The surface covered by this antibody Fv combined helices, strands and loops, with charged side chains lying beside hydrophobic patches. It belonged to a polymerase beta nucleotidyltransferase domain-containing protein from Myxococcia.

Target sequence: MDLPELERCLRETLHGFEDVRLALLFGSRAKGRAREGSDVDLAVDAPRAMLGAIGAKVSAAVGAEVDVVRLSEASIPLLRELIRDSLVVHEGTAGAGALWRSRTLALLETDGPWYDRMRDAWIASVARRGLTHGQ

Starting antibody: VH: QVQLVQSGAEVKKPGSSVKVSCKASGYGIYFFTFNWVRQAPGQGLEWIGQIDTLLGTTNYNAKFQGRVTITVDKSTTTAYMELSSLRSEDTAVYFCAGDESVDPIDYLPYWGQGTTVTVSS VL: DIQMTQSPSSLSASVGDRVTITCKASQDIRSKLAWYQQKPGKAPKFLIYYASSLDWGVPDRFSGSGSGTDFTLTISSLQPEDFATYFCQQYLSLPYTFGQGTKLEIK

Backbone model:
Amino acid sequence: MDLPELERCLRETLHGFEDVRLALLFGSRAKGRAREGSDVDLAVDAPRAMLGAIGAKVSAAVGAEVDVVRLSEASIPLLRELIRDSLVVHEGTAGAGALWRSRTLALLETDGPWYDRMRDAWIASVARRGLTHGQ
Amino acid sequence: QVQLVQSGAEVKKPGSSVKVSCKASGYGIYFFTFNWVRQAPGQGLEWIGQIDTLLGTTNYNAKFQGRVTITVDKSTTTAYMELSSLRSEDTAVYFCAGDESVDPIDYLPYWGQGTTVTVSS
Amino acid sequence: DIQMTQSPSSLSASVGDRVTITCKASQDIRSKLAWYQQKPGKAPKFLIYYASSLDWGVPDRFSGSGSGTDFTLTISSLQPEDFATYFCQQYLSLPYTFGQGTKLEIK
Repeated sequence: MDLPELERCLRETLHGFEDVRLALLFGSRAKGRAREGSDVDLAVDAPRAMLGAIGAKVSAAVGAEVDVVRLSEASIPLLRELIRDSLVVHEGTAGAGALWRSRTLALLETDGPWYDRMRDAWIASVARRGLTHGQ
Repeated sequence: QVQLVQSGAEVKKPGSSVKVSCKASGYGIYFFTFNWVRQAPGQGLEWIGQIDTLLGTTNYNAKFQGRVTITVDKSTTTAYMELSSLRSEDTAVYFCAGDESVDPIDYLPYWGQGTTVTVSS
Repeated sequence: DIQMTQSPSSLSASVGDRVTITCKASQDIRSKLAWYQQKPGKAPKFLIYYASSLDWGVPDRFSGSGSGTDFTLTISSLQPEDFATYFCQQYLSLPYTFGQGTKLEIK
């Protein structure tokens, strides 16, 4: 299933879920880097109780494993990936994707630099420990 | 998951202002939208307004436009509602309520304990 | 603004009874309707979203139905803890508006 077919399949399947406010396709398939056996990765704004039903219904429709994560619980690295490389495959209300993007960019503007400083310090620490341990 | 804790009861004179706070805690609160809802004694629920924590965008019920200001401190995840030019009919319990949805127009699963504001001469 | 009208304003019932509360919107709100329970001196407790979906932990004796303008909350077998005031709320558009409430009292 190529990306246009996958997008159409996702849109048709998710259309029936009125409780899903936004769904984003991400990961290797959204980037055009999918290999045989690649999972389908979805980030959704939906009640937590619905994630299993969403995953099951979409998996049956696309014939592949589907990983579903809640947008409200996404980590900073995931939010950055979603901004760069995700595709909107469902909007419960017109403009939901654009609003999510605006809110996410605002979050990344304030918390992103702090996270980068912590991550870079950790990476530098790991590199020093690797060098000092004579690995 | 999310807990909303409000400031204590207030007794105010007509013509004055009141400022009520609501602190959100828990995880999943990045996309939180604070709403303020009041309930006069023996009455129903009345929506006052909302603020988006991330964008700072406010929406007010036209009934309160000009008398209400809703703000948020992002660093403490605390919203404030200030109501000015108080009258006796503003005597009510003021609730904060909200949702962690990426859509700020949604149902309200989380409620604070309420803040009683009494306006009397 | 979208007006929400509940009926009845109050009702008396016994433990074990089936009760029905209705909520009517002044215009089509699709299924963007929530139900809340409120006990005296307490904040509203969220019960139902999207007209018919129960929140986590809500007993299955509660059910909601309807779409468009006419909505119903049903409690299939009343328990002592269900005596409270119930509110509907539309969340299709701002300003959010609530029904005036239905007080459910013990007979």

All structures, and all gains, losses and ties described here, were computational estimates rather than measurements. Residues marked heavy or light are the antibody's, numbered sequentially along each chain; all others are the target's.

At the start, heavy CDR-H1 and CDR-H2 gathered around the helical Arg103, CDR-H3 reached the strand residues Arg21, Asp45 and Arg70, and the light chain covered loop residues Glu18, Asp19 and Pro47. Each candidate was built from, and compared with, the baseline, the best design up to that point.

The first candidate changed heavy Leu55 to Phe, and predicted affinity fell sharply. The leucine, in CDR-H2, had rested against Arg103. An aromatic ring can stack on arginine, but this complex could not be modelled reliably, leaving the cause unknown.

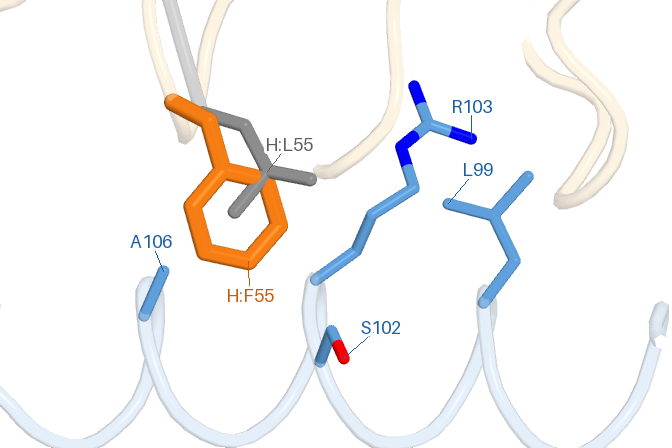
Heavy Leu55 to Phe is laid onto the earlier pose near target Arg103 and Ala106, with the old side chain gray, the new one orange and target residues blue. Only one of the repeated predictions is pictured each time, with dashes for its possible hydrogen bonds; the text follows the consensus of the predictions, so the two can differ.

Heavy Phe31 to Leu, together with light Tyr49 to Pro, improved the modelled interface. The CDR-H1 leucine kept the phenylalanine's packing with Ser72 and Arg103 but gave up Trp100, while the framework proline lost the tyrosine's contact with Pro47. The antibody shifted, forming a backbone hydrogen bond from heavy Gly28 to Ser72 and a salt bridge from heavy Asp99 to Arg21. Smaller side chains may have allowed this reseating, though neither edit could be credited alone. Both entered the baseline.

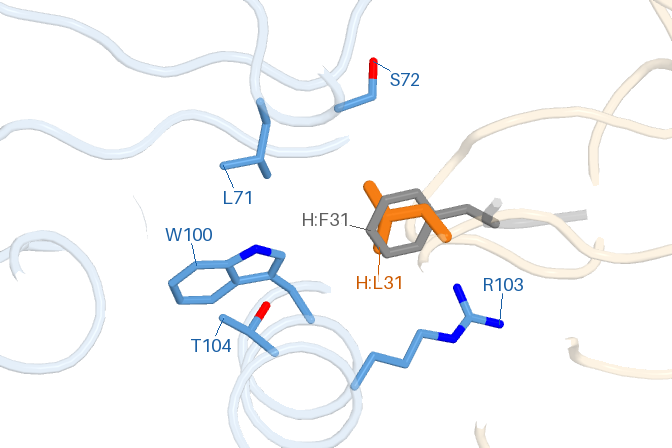
Heavy Phe31 to Leu is shown with target Ser72, Trp100 and Arg103.

Combining heavy Glu100 to Asp, light Ser31 to Met and light Leu54 to Ala was predicted to diminish binding. The shorter CDR-H3 acid kept its salt bridge to Arg70, and light position 54 made no lasting contact either way. In CDR-L1, methionine replaced serine's hydrogen bond to Glu18 with packing, plausibly a poor trade beside a carboxylate. The hydrogen bonds from heavy Gly28 to Ser72 and heavy Ser101 to Arg21 also disappeared.

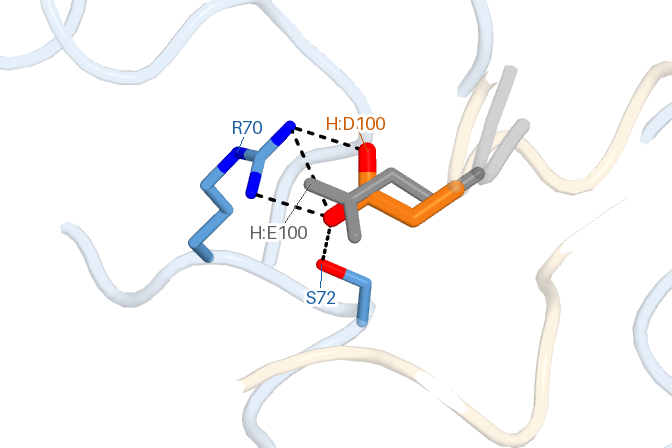
Heavy Glu100 to Asp is shown with target Arg70 and Ser72.

Heavy Thr33 to Trp with heavy Ser101 to Tyr was predicted to destabilize the complex severely, and no dependable structure emerged. The CDR-H1 threonine had only grazed Arg103, whereas the CDR-H3 serine had hydrogen-bonded to Arg21 and Asp45. Large rings may not have fitted where these small polar residues sat, but either edit could have been responsible.

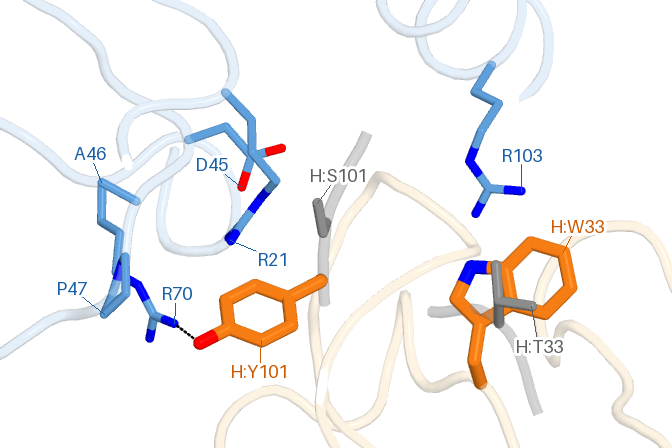
Heavy Ser101 to Tyr and heavy Thr33 to Trp are shown with target Arg21, Asp45 and Arg103.

With heavy Gly26 to Leu, heavy Thr33 to Ile and light Asp55 to Asn, the modelled interface deteriorated greatly. The heavy residues had lain just within reach of Trp122 and Arg103, respectively, and the CDR-L2 aspartate had touched Ala49. The new pose was too uncertain to interpret. Heavy Thr33 had now been replaced in both this candidate and the previous one, though never alone.

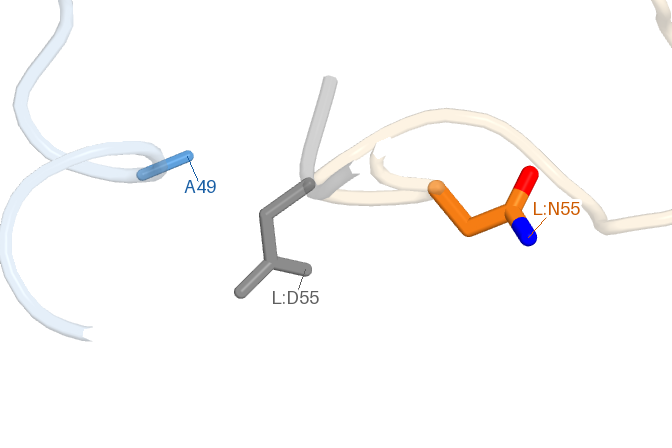
Light Asp55 to Asn is laid onto the earlier pose beside target Ala49.

A candidate carrying only light Pro49 to Val was predicted to bind more tightly. Valine restored the contact with Pro47 that proline had lacked, suggesting that a compact hydrophobic side chain suited the target's nonpolar ring. Across the interface, heavy Gln1 reached Trp122 and the heavy Gly28 backbone bonded to Tyr115, although heavy Leu54 lost Leu107. The valine was carried forward.

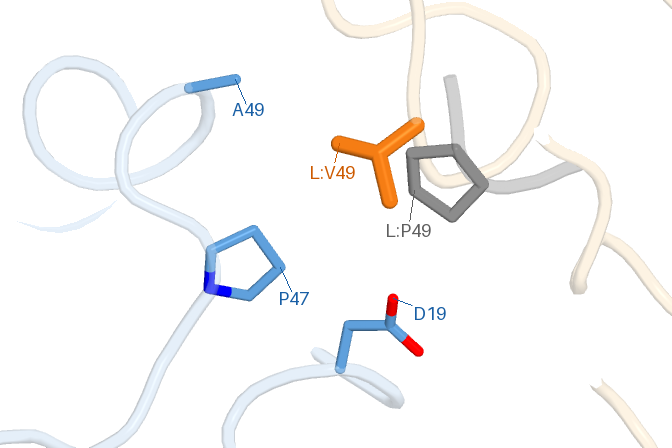
Light Pro49 to Val is shown with target Asp19, Pro47 and Ala49.

Predicted affinity fell steeply for heavy Tyr107 to His, light Leu54 to Phe and light Asp55 to Arg. The CDR-H3 tyrosine had lain against Pro47, but the smaller, more polar histidine merely brushed Arg21. In CDR-L2, the phenylalanine stayed marginal to Ala49 and the arginine lost touch with the target. Salt bridges from light Arg30 to Glu18 and light Lys32 to Asp19 broke too, suggesting that the edits together had loosened the light chain's hold.

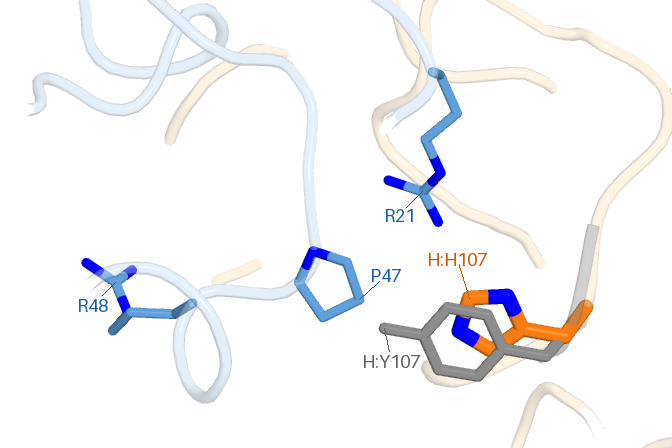
Heavy Tyr107 to His is shown with target Arg21, Pro47 and Arg48.

Heavy Leu55 to Phe, tried on the current baseline, left predicted affinity essentially unchanged. The ring lay against Arg103, which the leucine now scarcely reached, but the added contact brought no clear benefit and the edit was not kept. The contrast with the first candidate showed how much an edit's effect could depend on the surrounding design.

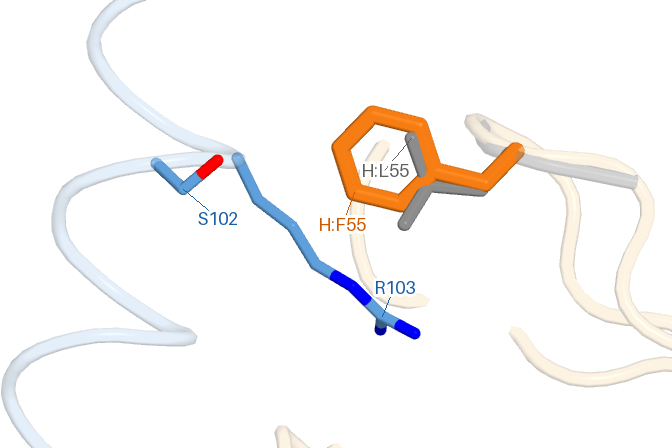
Heavy Leu55 to Phe is shown with target Ser102 and Arg103.

Changing heavy Asp103 to Asn was predicted to diminish binding greatly. Both residues made only faint contact from CDR-H3 with Arg21, Asp45 and Thr93, so local contacts did not explain the drop. Farther away, heavy Gln1 and heavy Tyr27 lost Trp122. The negative charge may have helped position the loop near the target's arginines.

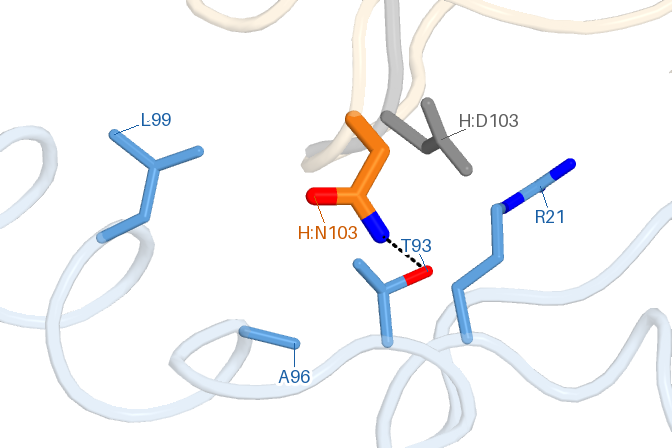
Heavy Asp103 to Asn is shown with target Arg21, Thr93 and Ala96.

Heavy Ile29 to Leu, heavy Leu55 to Phe and heavy Asp99 to Ser were together predicted to stabilize the complex. Heavy position 29 lost a faint contact with Tyr115, the phenylalanine again met Arg103, and the serine gave up the salt bridge to Arg21. Meanwhile heavy Val102 reached Ala96, heavy Asp103 hydrogen-bonded to Thr93, and the heavy Tyr30 backbone bonded to Arg103. Better seating of the loops may have outweighed the lost charge pair. All three edits joined the baseline, their separate contributions unresolved.

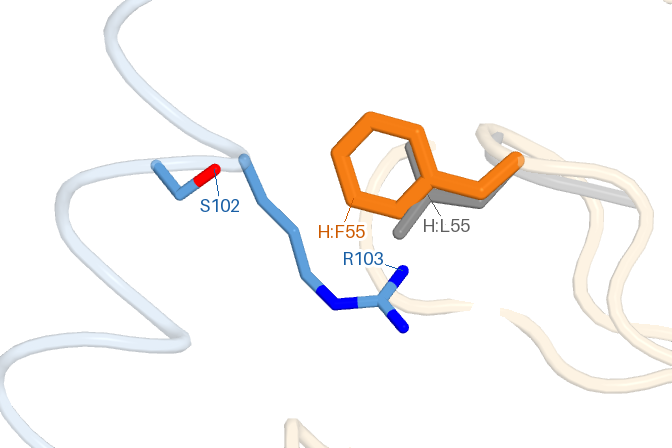
Heavy Leu55 to Phe is shown beside target Ser102 and Arg103.

When light Val49 to Tyr restored the starting residue, predicted affinity fell a long way. Tyrosine touched Asp19 and Met50 as well as Pro47, yet heavy Tyr107 lost Pro47 and light Lys32 lost its salt bridge to Asp19. The larger ring apparently gained its contacts at its neighbours' expense.

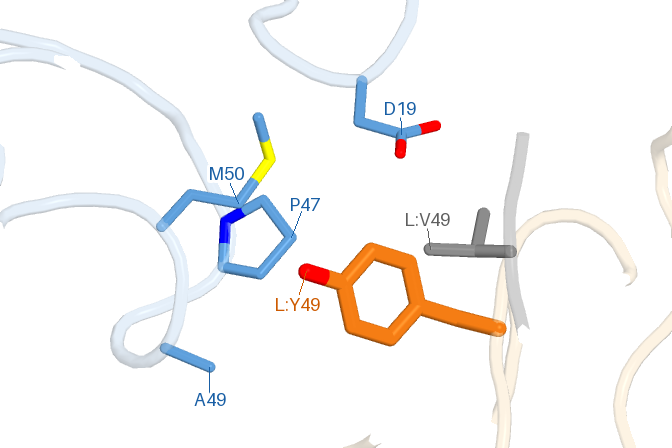
Light Val49 to Tyr is shown with target Asp19, Pro47 and Met50.

Heavy Glu100 to Asp, this time alone, made no appreciable difference to predicted binding. Both acids paired with Arg70 and touched Ser72, to which aspartate added a hydrogen bond. This hinted that the light edits had caused the third candidate's decline, although the baseline had since changed. Glutamate stayed.

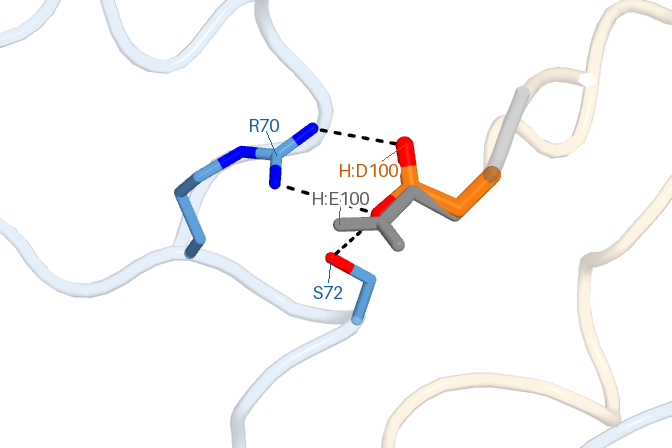
Heavy Glu100 to Asp is shown beside target Arg70 and Ser72.

The modelled interface held level with heavy Asp52 to Glu. The longer CDR-H2 acid preserved the salt bridge to Arg103 and added packing there, while the heavy Tyr30 backbone lost its bond to that arginine. These changes may have cancelled out, and aspartate was retained.

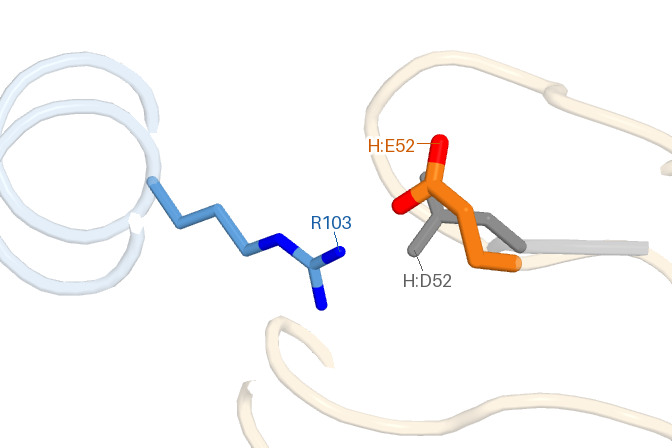
Heavy Asp52 to Glu is shown with target Arg103.

Heavy Thr53 to Leu, light Tyr50 to Gly and light Tyr96 to Leu were jointly predicted to boost binding. The new CDR-H2 leucine only skimmed Trp114, and light position 96 in CDR-L3 had no stable contact before or after. Glycine surrendered most of the CDR-L2 tyrosine's packing with Glu18, Asp19 and Met50, but light Ser31 and light Lys32 gained hydrogen bonds to Glu18. Removing the ring may have let CDR-L1 approach that acidic loop, though no edit was isolated. All three were adopted.

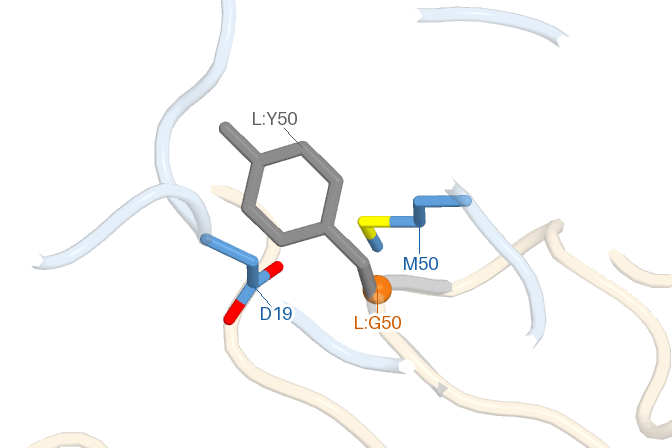
Light Tyr50 to Gly is shown near target Asp19 and Met50, with the old binder laid onto the new pose.

A candidate with heavy Ser101 to Gly, heavy Val102 to Arg and heavy Asp103 to Asn was predicted to bind far more weakly. Glycine lost the serine's hydrogen bonds to Arg21 and Asp45. Arginine kept the backbone bond to Asp45 but abandoned valine's hydrophobic contacts with Ala96, Leu99 and Trp100, and brought a positive charge close to Arg103. Asparagine, already unfavourable alone, lost the bond to Thr93. Each could have contributed.

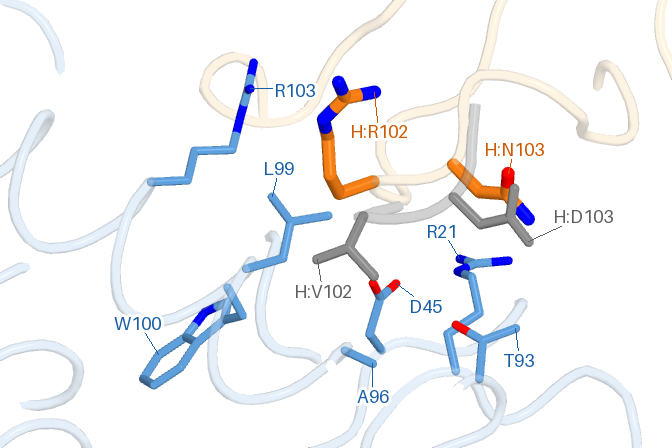
Heavy Val102 to Arg and heavy Asp103 to Asn are shown with target Thr93, Leu99, Trp100 and Arg103.

Heavy Ser101 to Arg with light Tyr91 to Gln made the modelled interface deteriorate. Arginine exchanged the serine's hydrogen bonds for a salt bridge to Asp45 and a bond to the Asp19 backbone, but sat near the like-charged Arg21. In CDR-L3, glutamine lost the tyrosine's hydrogen bond and packing with Asp19. Repulsion and that lost contact may have outweighed the new pairing.

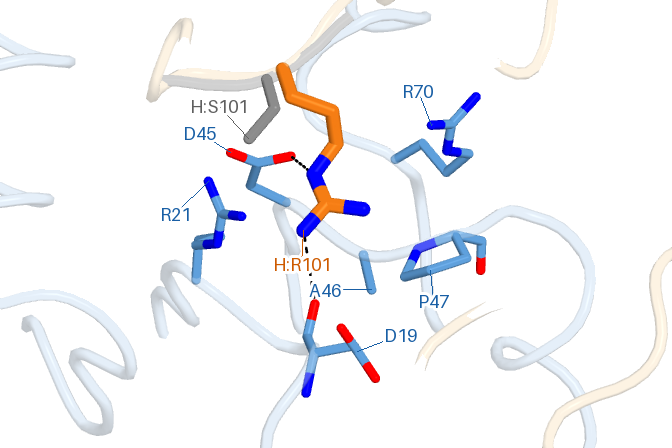
Heavy Ser101 to Arg is shown with target Asp19, Arg21 and Asp45.

The best design overall was the fourteenth candidate, which had a confidently modelled interface and was predicted to bind far more tightly than the start. It carried heavy Ile29 to Leu, Phe31 to Leu, Thr53 to Leu, Leu55 to Phe and Asp99 to Ser, plus light Tyr49 to Val, Tyr50 to Gly and Tyr96 to Leu.

Final antibody: VH: QVQLVQSGAEVKKPGSSVKVSCKASGYGLYLFTFNWVRQAPGQGLEWIGQIDLLFGTTNYNAKFQGRVTITVDKSTTTAYMELSSLRSEDTAVYFCAGSESVDPIDYLPYWGQGTTVTVSS VL: DIQMTQSPSSLSASVGDRVTITCKASQDIRSKLAWYQQKPGKAPKFLIVGASSLDWGVPDRFSGSGSGTDFTLTISSLQPEDFATYFCQQYLSLPLTFGQGTKLEIK

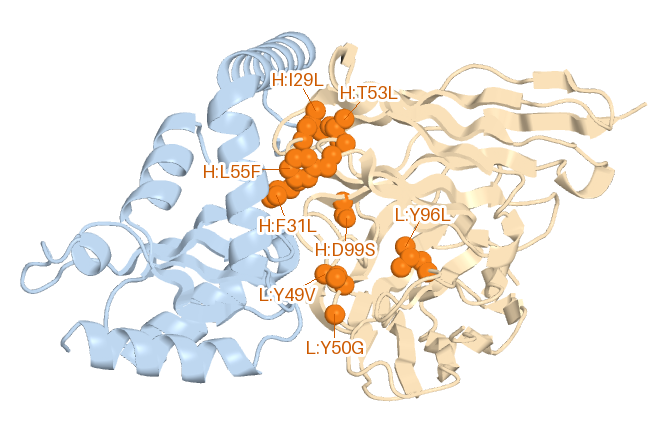
The whole final complex is shown with the target pale blue, the binder pale orange and side chains that differ from the start as orange spheres.

Against this target, the predictions favoured acids facing the arginines: Asp or Glu at heavy 52 for Arg103 and at heavy 100 for Arg70, with heavy Asp106 paired to Arg21. In CDR-H3 they favoured retaining the small, polar heavy Ser101 at Arg21 and Asp45, the hydrophobic heavy Val102 against Ala96, Leu99 and Trp100, and the charged heavy Asp103 near Thr93. Heavy Tyr30 and heavy Leu31 covered the helical surface around Leu71, Ser72 and Arg103.

On the light side, the preferred arrangement put a compact hydrophobic residue at light 49 against Pro47, alongside heavy Tyr107, and left room for light Ser31, light Lys32 and light Tyr91 to bond with Glu18 and Asp19. The predictions argued most directly against tyrosine at light 49 and asparagine at heavy 103. More tentatively, since these came in combinations, they disfavoured larger residues at heavy 33, replacing heavy Ser101, and placing positive charges in CDR-H3 beside Arg21 or Arg103.